# Reading an antibody interface on a 4'-phosphopantetheinyl transferase

The target is 4'-phosphopantetheinyl transferase from *Dichomitus squalens*, possibly one domain of it: MGILGIGVDLLHVPRIVRLIDGKTADRFARRILSEKEHLAWNAIPLADHARRAKYLAVRWSIKEAAYKAVFPLRPTWKNFTYHSLSADGQRKPWLEYHSDAPGRNLGKIHASVSHDADYVYTTVLVEAP

The binder is an antibody Fv, a VH and a VL domain, each numbered sequentially from its first residue. The starting design: VH: EVQLVESGGGLVQPGGSLRLSCAASGFTDKDSATSWVRQAPGKGLEWVSVITEDGDIYYADSVKGRFTISRHNSKNTLYLQMNSLRAEDTAVYYCARPYNDDIVWGQGTTVTVSS VL: DIVMTQSPSFLSASVGDRVTITCRASQGVSKIYLAWYQQKPGKAPKLLIYAASRLASGVPSRFSGSGSGTEFTLTISSLQPEDFATYYCQQTTINNIMTFGQGTKLEIK

This is the structural model for those sequences.
Amino acid sequence: MGILGIGVDLLHVPRIVRLIDGKTADRFARRILSEKEHLAWNAIPLADHARRAKYLAVRWSIKEAAYKAVFPLRPTWKNFTYHSLSADGQRKPWLEYHSDAPGRNLGKIHASVSHDADYVYTTVLVEAP
Amino acid sequence: EVQLVESGGGLVQPGGSLRLSCAASGFTDKDSATSWVRQAPGKGLEWVSVITEDGDIYYADSVKGRFTISRHNSKNTLYLQMNSLRAEDTAVYYCARPYNDDIVWGQGTTVTVSS
Amino acid sequence: DIVMTQSPSFLSASVGDRVTITCRASQGVSKIYLAWYQQKPGKAPKLLIYAASRLASGVPSRFSGSGSGTEFTLTISSLQPEDFATYYCQQTTINNIMTFGQGTKLEIK
């Protein structure tokens, strides 16, 4: 009953904008998003370009924080799915872990995301198995 | 095919209250930020409030503490509860949200605050 | 708070003219947050340009947008009679808080 680790990440959203300019958005999304996240990404209106950038920035940042929290286990981008707050507010955001190797066990994962101006802040705390 | 329809506008005395509704139909997604924007007679556009796809809520300073935005996802309806109305709140009120390569706007509902 | 200022506030031009409207922000604005709207009398606003330069659905190619930092422009390459309207620039934040310019009224001679 302990803490495996804690990770924090700070991301400037325009950095993501530069990565997705010039038709690289889908390639970037395919690299960092799980299958479920990629389906949701494809459903975001193109005219909501700021929301598309925020979606990628949050998932990138939370997965960076998760990586730091569990180092040296070195999970991949695909090992995590981020679930945002439910539409009715009954369920807080959470980060799901998908093990891809035997013996890679994690305890409960706690995640929080905040954003202000052009920044995204993410925190991940992982309990010992 | 997609449509937003505002309702609930009318004539009200200063200090009064109104509740505006924005009914959405034909949308195939559920997770878009939806905003109220108003326009006083002969004036420009003024943002009023938003509820984001994550459920976070923000208000313009001019309405903070008096107006309350809410959303009923099962009914695809956005609400704006307006209390302590003032003459400067007189405007056409629009709801708006993204869809595909566009921002969809309703036709607007008129609120008139006068003695 | 960011202030969006348009120039000119009023413009009169002939069919076929090239028209440019400028929007200046009091602080730098990322391109992805910058949009342009058209509004005709008695109608709701209509999105023309998003992300500073991308055309919205169904918008004619005579409309274009450009700019970065604190200065953005909307250009109509060959003005048509149906382009009589008021034009607004708009920026949004990551939290969908909007700021509109004061508008530019375009009249066709």
């Amino acid at each position: 009953m302990g803490i495996l680790g804690i990770g924090v990440d700070l991301l400037h959203v325009p950095r993501i904008v530069r990565l997705i300019d010039g038709k690289t958005a889908d390639r970037f999304a395919r690299r960092i998003l799980s299958e479920k996240e990629h389906l949701a990404w494809n459903a975001i209106p193109l005219a909501d370009h700021a929301r598309r950038a925020k979606y990628l920035a949050v998932r990138w940042s939370i997965k960076e924080a998760a990586y730091k929290a569990v180092f040296p286990l070195r999970p991949t981008w695909k090992n995590f799915t981020y679930h945002s707050l439910s539409a009715d507010g009954q369920r807080k955001p959470w980060l799901e872990y998908h093990s891809d190797a035997p013996g890679r066990n994690l305890g409960k994962i706690h995640a929080s995301v905040s954003h202000d101006a052009d920044y995204v802040y993410t925190t991940v705390l992982v309990e010992a198995p | 095919e997609v449509q937003l329809v505002e309702s609930g506008g009318g004539l009200v005395q200063p200090g009064g209250s109104l509740r505006l509704s924005c009914a959405a139909s034909g949308f195939t997604d559920k997770d878009s930020a939806t905003s109220w924007v108003r326009q006083a007679p002969g004036k420009g556009l003024e943002w009023v409030s938003v509820i984001t796809e994550d459920g976070d809520i923000y208000y313009a300073d001019s309405v903070k503490g008096r107006f309350t935005i809410s959303r009923h996802n099962s009914k695809n309806t956005l609400y704006l509860q307006m209390n302590s109305l003032r003459a400067e709140d007189t405007a056409v009120y629009y709801c708006a949200r993204p869809y595909n390569d566009d921002i969809v706007w309703g036709q607007g509902t008129t609120v008139t605050v006068s003695s | 708070d960011i202030v969006m200022t348009q120039s000119p506030s009023f413009l009169s031009a002939s069919v076929g003219d090239r028209v440019t409207i400028t929007c200046r922000a009091s602080q730098g604005v990322s391109k992805i947050y910058l949009a342009w709207y058209q509004q005709k009398p008695g109608k709701a606003p209509k999105l023309l340009i998003y992300a500073a330069s991308r055309l919205a659905s169904g918008v004619p190619s005579r409309f274009s947008g450009s700019g970065s930092g604190t200065e953005f422009t909307l250009t109509i390459s060959s003005l048509q009679p149906e382009d009589f309207a008021t034009y607004y620039c708009q920026q949004t934040t990551i939290n969908n808080i909007m700021t509109f310019g004061q508008g530019t009224k375009l009249e066709i001679k």

Nothing here was measured in a binding experiment; the structures and the effects on binding are both outputs of a structure prediction model.

## CDR-L1 at the helical surface

The first variant carried VL Ser30→Ala. Ser30 sits in CDR-L1, and in the template, meaning the best design so far, it only grazed the target's Pro14 and Asp118. The replacement was predicted to be harmless, with binding about the same, so the template stayed as it was. Ala30 made an equally slight contact, now with Val17, while VL Tyr50 lost its packing on Leu46. Both side chains are small and sit at the edge of the contact, which probably explains why so little changed.

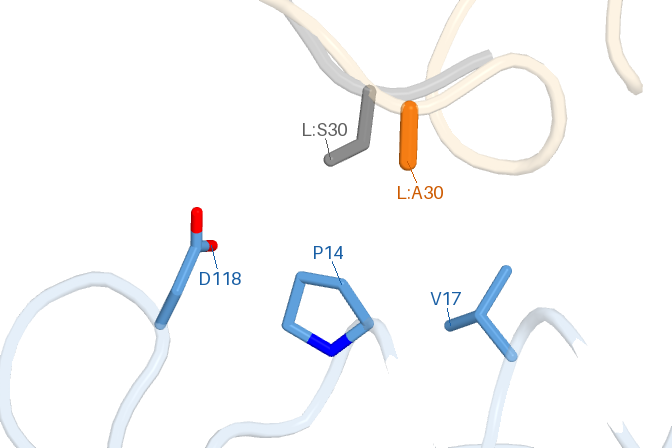
VL Ser30→Ala, with the old side chain in gray, the new one in orange and the target's Pro14, Val17 and Asp118 in blue. Only one of the repeated predictions is pictured each time, with dashes for its possible hydrogen bonds; the description keeps to bonds found in a majority of the models.

The next variant, VL Tyr33→Phe, changed a CDR-L1 residue whose ring packed on the target's Ala50. This replacement was predicted to boost binding by a large margin, and it became part of the new template. Phe33 packed on Val17 as well as Ala50, although the hydrogen bond from the backbone of VH Asp31 to Arg51 disappeared. The two side chains differ only by a hydroxyl group, so the likely reason is that a fully nonpolar ring is better suited to these nonpolar neighbors.

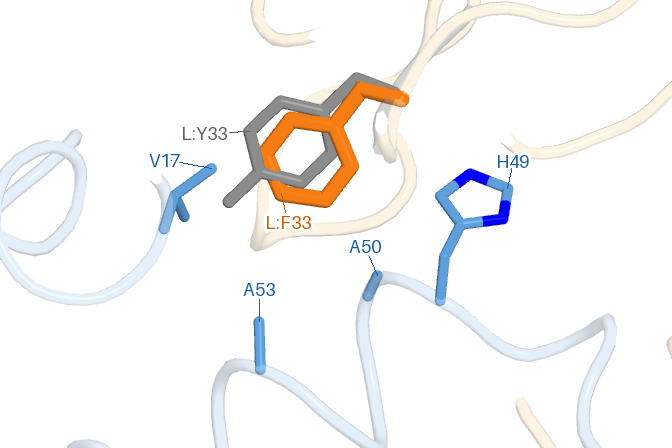
VL Tyr33→Phe near the target's Val17, His49, Ala50 and Ala53, with the old binder laid onto the new pose.

## The heavy-chain loops and CDR-L3

VH Glu53→Asp/Tyr99→Glu altered two heavy-chain loops at once. Glu53, in CDR-H2, packed on the target's Arg51 and formed a salt bridge with Lys54; Tyr99, in CDR-H3, made slight contact with Pro45. Together the replacements were predicted to be harmless, and the template was kept. Asp53 still packed on Arg51 and paired with both Arg51 and Lys54, Glu99 touched Pro45 as lightly as Tyr99 had, and VH Ser32 lost its hydrogen bond to Arg51. Asp keeps the negative charge of Glu, which may be what matters at position 53, though a paired variant cannot rule out two small effects canceling.

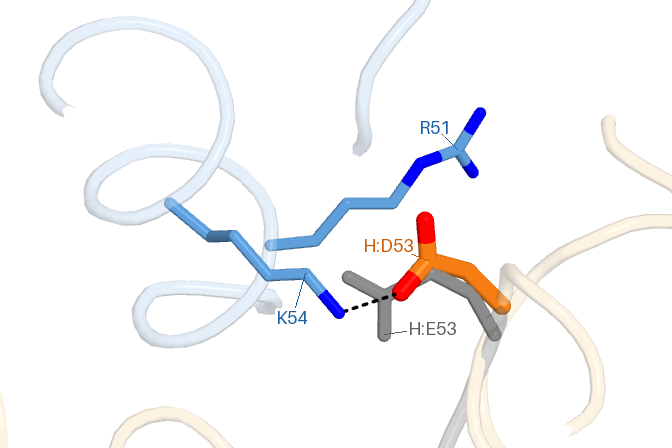
VH Glu53→Asp beside the target's Arg51 and Lys54.

VL Asn96→Ile replaced a polar CDR-L3 residue that lightly touched the target's Asp48 and Ala50. The variant was predicted to diminish binding, a plain loss, and was not carried forward. Ile96 kept only the slight contact with Ala50, and the salt bridge between VH Glu53 and Lys54 was no longer modeled. One plausible reading is that a greasy side chain has little to offer next to a charged residue such as Asp48.

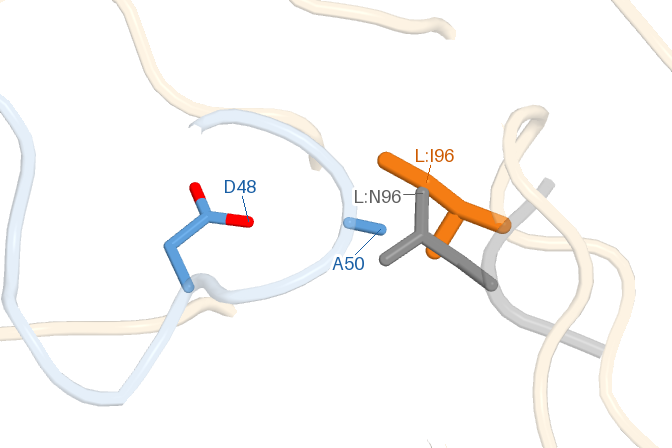
VL Asn96→Ile near the target's Asp48 and Ala50.

VL Thr92→Leu was another CDR-L3 replacement, at a position with no steady contact to the target. It was predicted to be harmless, leaving binding essentially level and the template unchanged. Leu92 merely brushed Ala50. A larger nonpolar side chain that gains so little contact would not be expected to shift the result much.

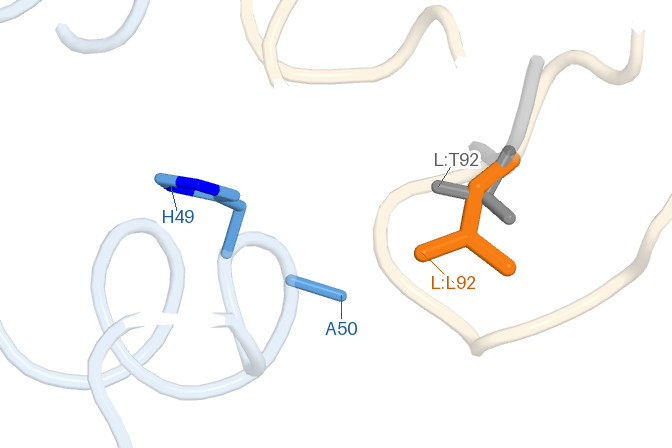
VL Thr92→Leu, with the target's His49 and Ala50.

VH Pro98→Asp returned to CDR-H3, where Pro98 packed on the target's Pro45 and Asp48. This replacement was predicted to be severely harmful, and the template again stayed in place. The model could not place the variant reliably against the target, so no new contacts can be read from it. A likely contributor is charge: the replacement puts an acid where the proline had rested against Asp48, and like charges repel.

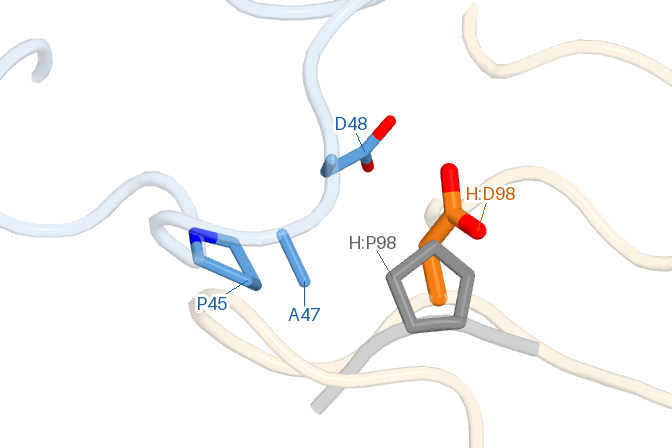
VH Pro98→Asp near the target's Pro45, Ala47 and Asp48, with the variant laid onto the earlier design's pose.

## CDR-H1 and the VL residues around position 50

VH Ser32→Gly/VL Tyr50→His changed one residue in each chain. Ser32, in CDR-H1, hydrogen-bonded to the target's Arg51, while Tyr50, a framework residue beside CDR-L2, packed on Leu46 and Ala47. The pair was predicted to boost binding strongly, and both replacements entered the template. Gly32 only skimmed Asp48 and Arg51. His50 packed on Ala47 and gained a hydrogen bond to the target's His49, and the backbones of VL Lys31 and Ile32 now hydrogen-bonded to Asp21. The new polar contacts may account for the gain, but this variant alone cannot divide the credit between its two replacements.

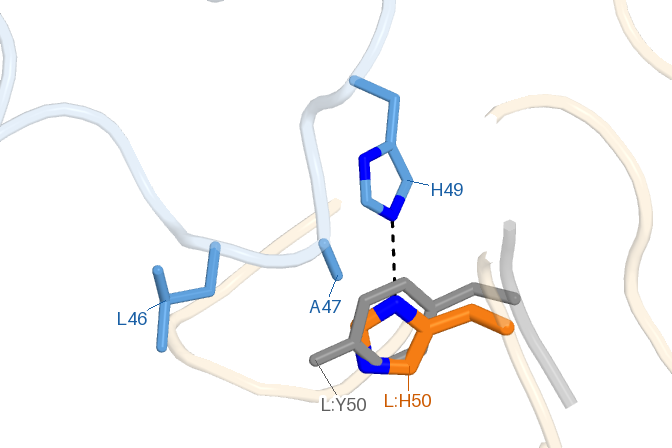
VL Tyr50→His near the target's Leu46, Ala47 and His49.

VL Arg54→Trp tested a CDR-L2 residue that made slight contact with the target's Leu46. The outcome was again level: the replacement was predicted to be harmless, and the template did not change. Trp54 packed on both Leu46 and His49, visibly more contact than Arg54 had made. Why this brought no predicted gain is not clear from the contacts, and it is a useful reminder that more touching does not always mean better binding.

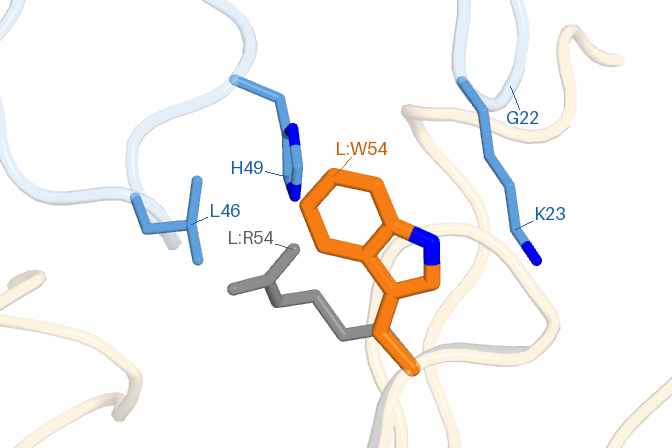
VL Arg54→Trp, with the target's Gly22, Lys23, Leu46 and His49.

## CDR-H3 and VL position 50

VH Asn100→Asp/Asp102→Ser altered two CDR-H3 residues. The backbone of Asn100 hydrogen-bonded with the backbones of the target's Leu46 and Ala47, and Asp102 lightly touched Ala47. The variant was predicted to be harmless as a pair, so the template carried on. Every one of these contacts survived in the new model. Backbone hydrogen bonds do not directly involve the side chain, which probably explains the tolerance at position 100.

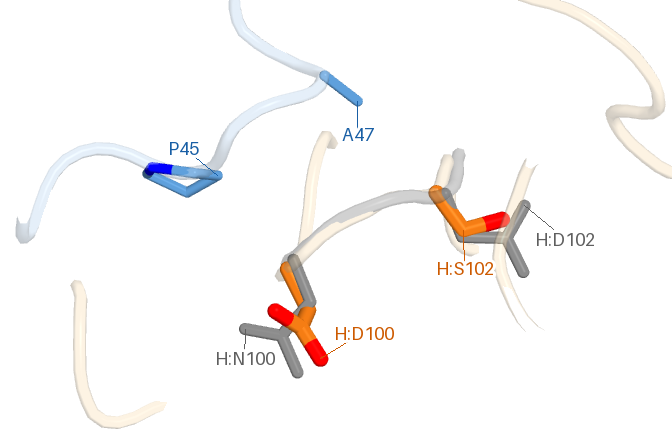
VH Asn100→Asp/Asp102→Ser near the target's Pro45 and Ala47.

VL His50→Phe/Asn96→Lys combined a framework change with one in CDR-L3. His50 packed on the target's Ala47 and hydrogen-bonded to His49; Asn96 made slight contact with Asp48 and Ala50. Together they were predicted to diminish binding severely, and neither was kept. Phe50 packed on Ala47 and His49, and Lys96 packed on Ala50 and formed a salt bridge with Asp48. VL Ala51 also gained packing on His49. Against that, VH Glu53 lost its salt bridge with Lys54, and VL Lys31 lost its contacts with Asp21. The side chain of Phe cannot replace the hydrogen bond His50 had made, a possible cause, but the two replacements were not separated.

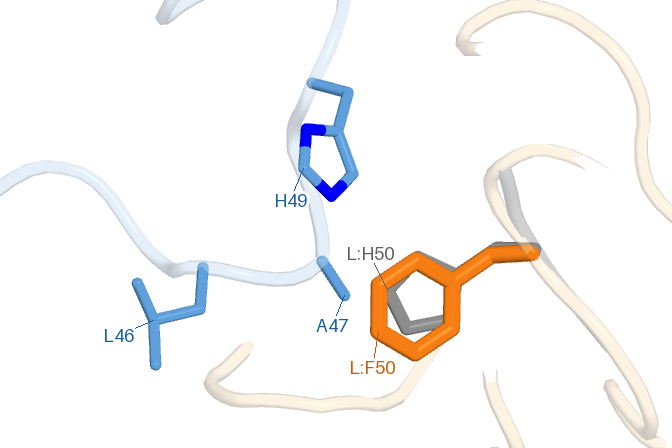
VL His50→Phe near the target's Leu46, Ala47 and His49, with the old binder laid onto the new pose.

VH Tyr99→His/Asn100→Ser revisited CDR-H3. Tyr99 touched the target's Pro45 only lightly, and Asn100 held its backbone hydrogen bonds with Leu46 and Ala47. Binding was predicted to stay about the same, and the template with it. His99 made the same faint contact, and Ser100 kept both backbone bonds. As with Asp100, the side chain seems to matter less here than the backbone, as far as a paired variant can show.

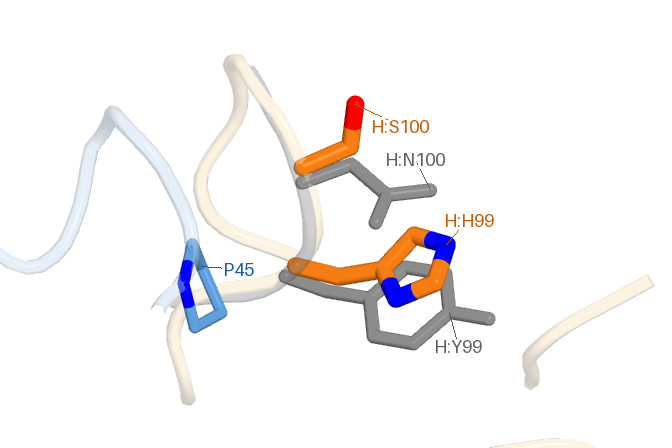
VH Asn100→Ser/Tyr99→His beside the target's Pro45.

VH Asp101→Ile replaced an acidic CDR-H3 residue that lightly touched the target's Leu46 and Ala47. It was predicted to be harmful, a plain step down, and was set aside. Ile101 did pack on Leu46, and VL Ile94 gained packing on Ala53. Meanwhile, the backbone of VL Ile32 lost its hydrogen bond to Asp21, and VL His50 no longer packed on Ala47. The extra nonpolar contact perhaps failed to repay these losses.

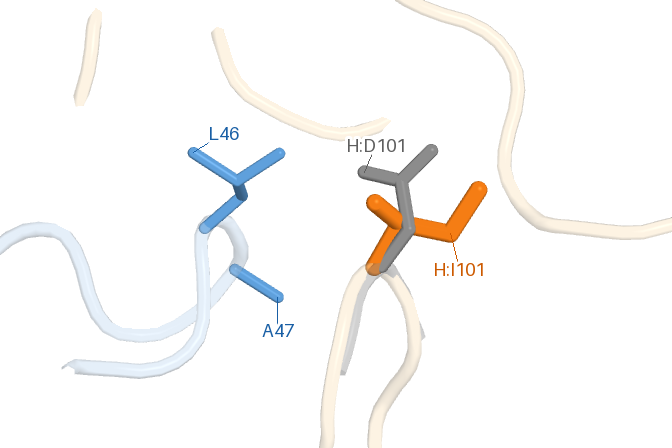
VH Asp101→Ile near the target's Leu46 and Ala47.

VL His50→Tyr restored the tyrosine of the starting design while leaving the rest of the template alone. His50 had packed on the target's Ala47 and hydrogen-bonded to His49. The replacement was predicted to diminish binding by a large margin, so His50 stayed. Tyr50 packed on Ala47 and His49, and VL Ala51 packed on His49 too, but the hydrogen bond to His49 was gone, as were the backbone bonds from VL Lys31 and Ile32 to Asp21. Losing those polar contacts is the likely reason. This single replacement also shows that His50 matters in its own right in this template.

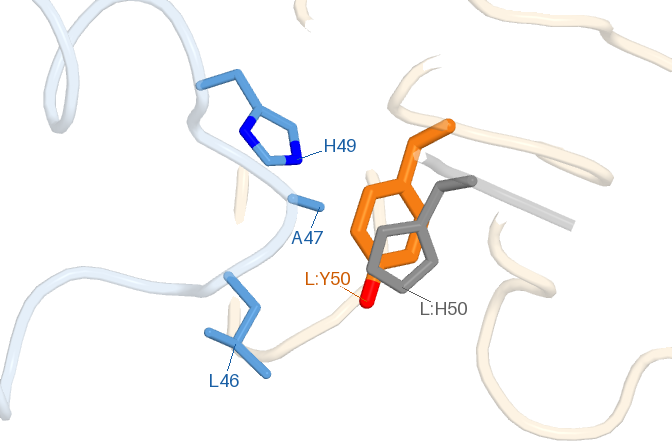
VL His50→Tyr, with the target's Leu46, Ala47 and His49.

VH Glu53→Asp/VL His50→Tyr paired two replacements already seen in other variants. Glu53 packed on the target's Arg51 and bridged to Lys54, while His50 made its usual contacts with Ala47 and His49. The pair was predicted to be severely harmful, and the template was retained. Asp53 reproduced the contacts of Glu53. Tyr50 packed on Ala47 and His49 without the hydrogen bond, and VL Lys31 and Ile32 again lost their backbone bonds to Asp21, with Ile32 also losing its packing on Ile20. Since Tyr50 alone had a similarly large effect, it probably accounts for much of this one.

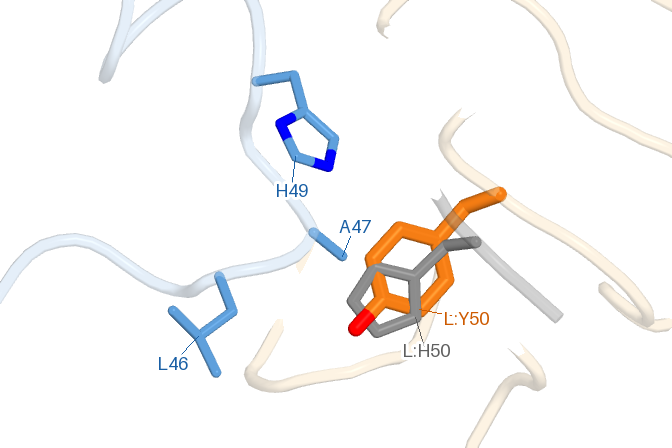
VL His50→Tyr, from the variant that also carried VH Glu53→Asp, near the target's Leu46, Ala47 and His49.

## CDR-H1 and CDR-L1 together

VH Asp29→Trp/VL Ile32→His changed a charged residue and a nonpolar one. Asp29 formed a salt bridge with the target's Arg51. Ile32 packed on Val17, Ile20 and His49, and its backbone hydrogen-bonded to Asp21. The variant was predicted to diminish binding, plainly though not drastically, and the template was unchanged. Trp29 found no steady contact. The side chain of His32 hydrogen-bonded to the backbone of Ile20 and packed on Ile20 and Asp21, and the backbone of VH Asp31 regained a bond to Arg51, while that of VL Lys31 lost its bond to Asp21. Trp carries no charge to pair with Arg51, which may be part of the cost; the share due to His32 is unknown.

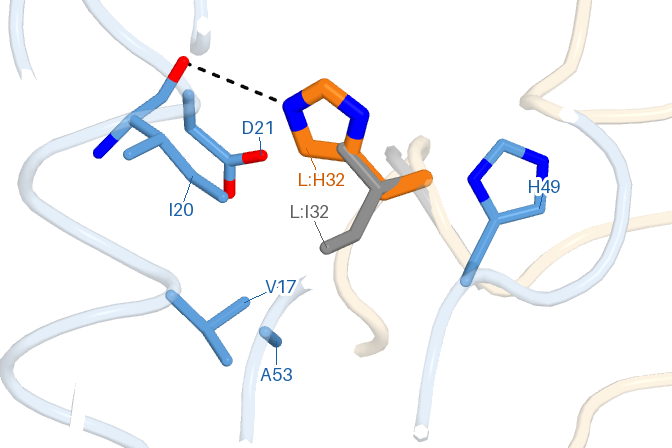
VL Ile32→His near the target's Val17, Ile20, Asp21, His49 and Ala53.

## The best design

The best design overall carried VL Tyr33→Phe and VH Ser32→Gly/VL Tyr50→His, and its predicted improvement over the starting design was large: VH: EVQLVESGGGLVQPGGSLRLSCAASGFTDKDGATSWVRQAPGKGLEWVSVITEDGDIYYADSVKGRFTISRHNSKNTLYLQMNSLRAEDTAVYYCARPYNDDIVWGQGTTVTVSS VL: DIVMTQSPSFLSASVGDRVTITCRASQGVSKIFLAWYQQKPGKAPKLLIHAASRLASGVPSRFSGSGSGTEFTLTISSLQPEDFATYYCQQTTINNIMTFGQGTKLEIK

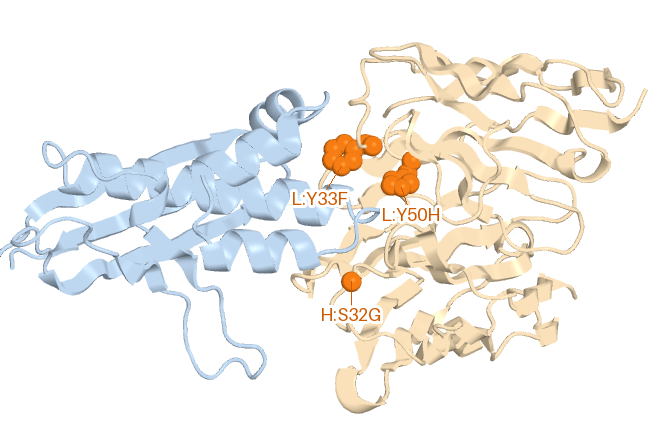
The whole final complex, with the target in pale blue, the binder in pale orange and the side chains that differ from the start as orange spheres.

## What this target wants from a binder

The predictions favor a nonpolar CDR-L1 against the target's helices. Phe33 is the clearest case, preferred to Tyr beside Val17 and Ala50. Ile32 fits the same pattern, although its replacement by His was tested only alongside another change.

At VL position 50, the predictions favor His, which packs on Ala47 and hydrogen-bonds to His49. Tyr was strongly disfavored there, and Phe did badly in a variant that also carried Lys96. Gly32 in VH came in together with His50, so its own value remains open.

The target's Arg51 and Lys54 call for acidic side chains. Glu53 fills that role, and Asp appears to be an acceptable substitute. Asp29 and Asp54 also form salt bridges here, but Asp29 was changed only in a pair and Asp54 never.

In CDR-H3, Pro98 is worth keeping, and an acid there, close to Asp48, is best avoided. Position 100 contributes through its backbone and seemed to accept Asn, Asp or Ser. Ile was disfavored at VH position 101 and at VL position 96, so adding greasy surface is not a safe default. VL positions 30, 54 and 92 tolerated the single replacements tried, which makes them poor places to look for large gains with similar changes.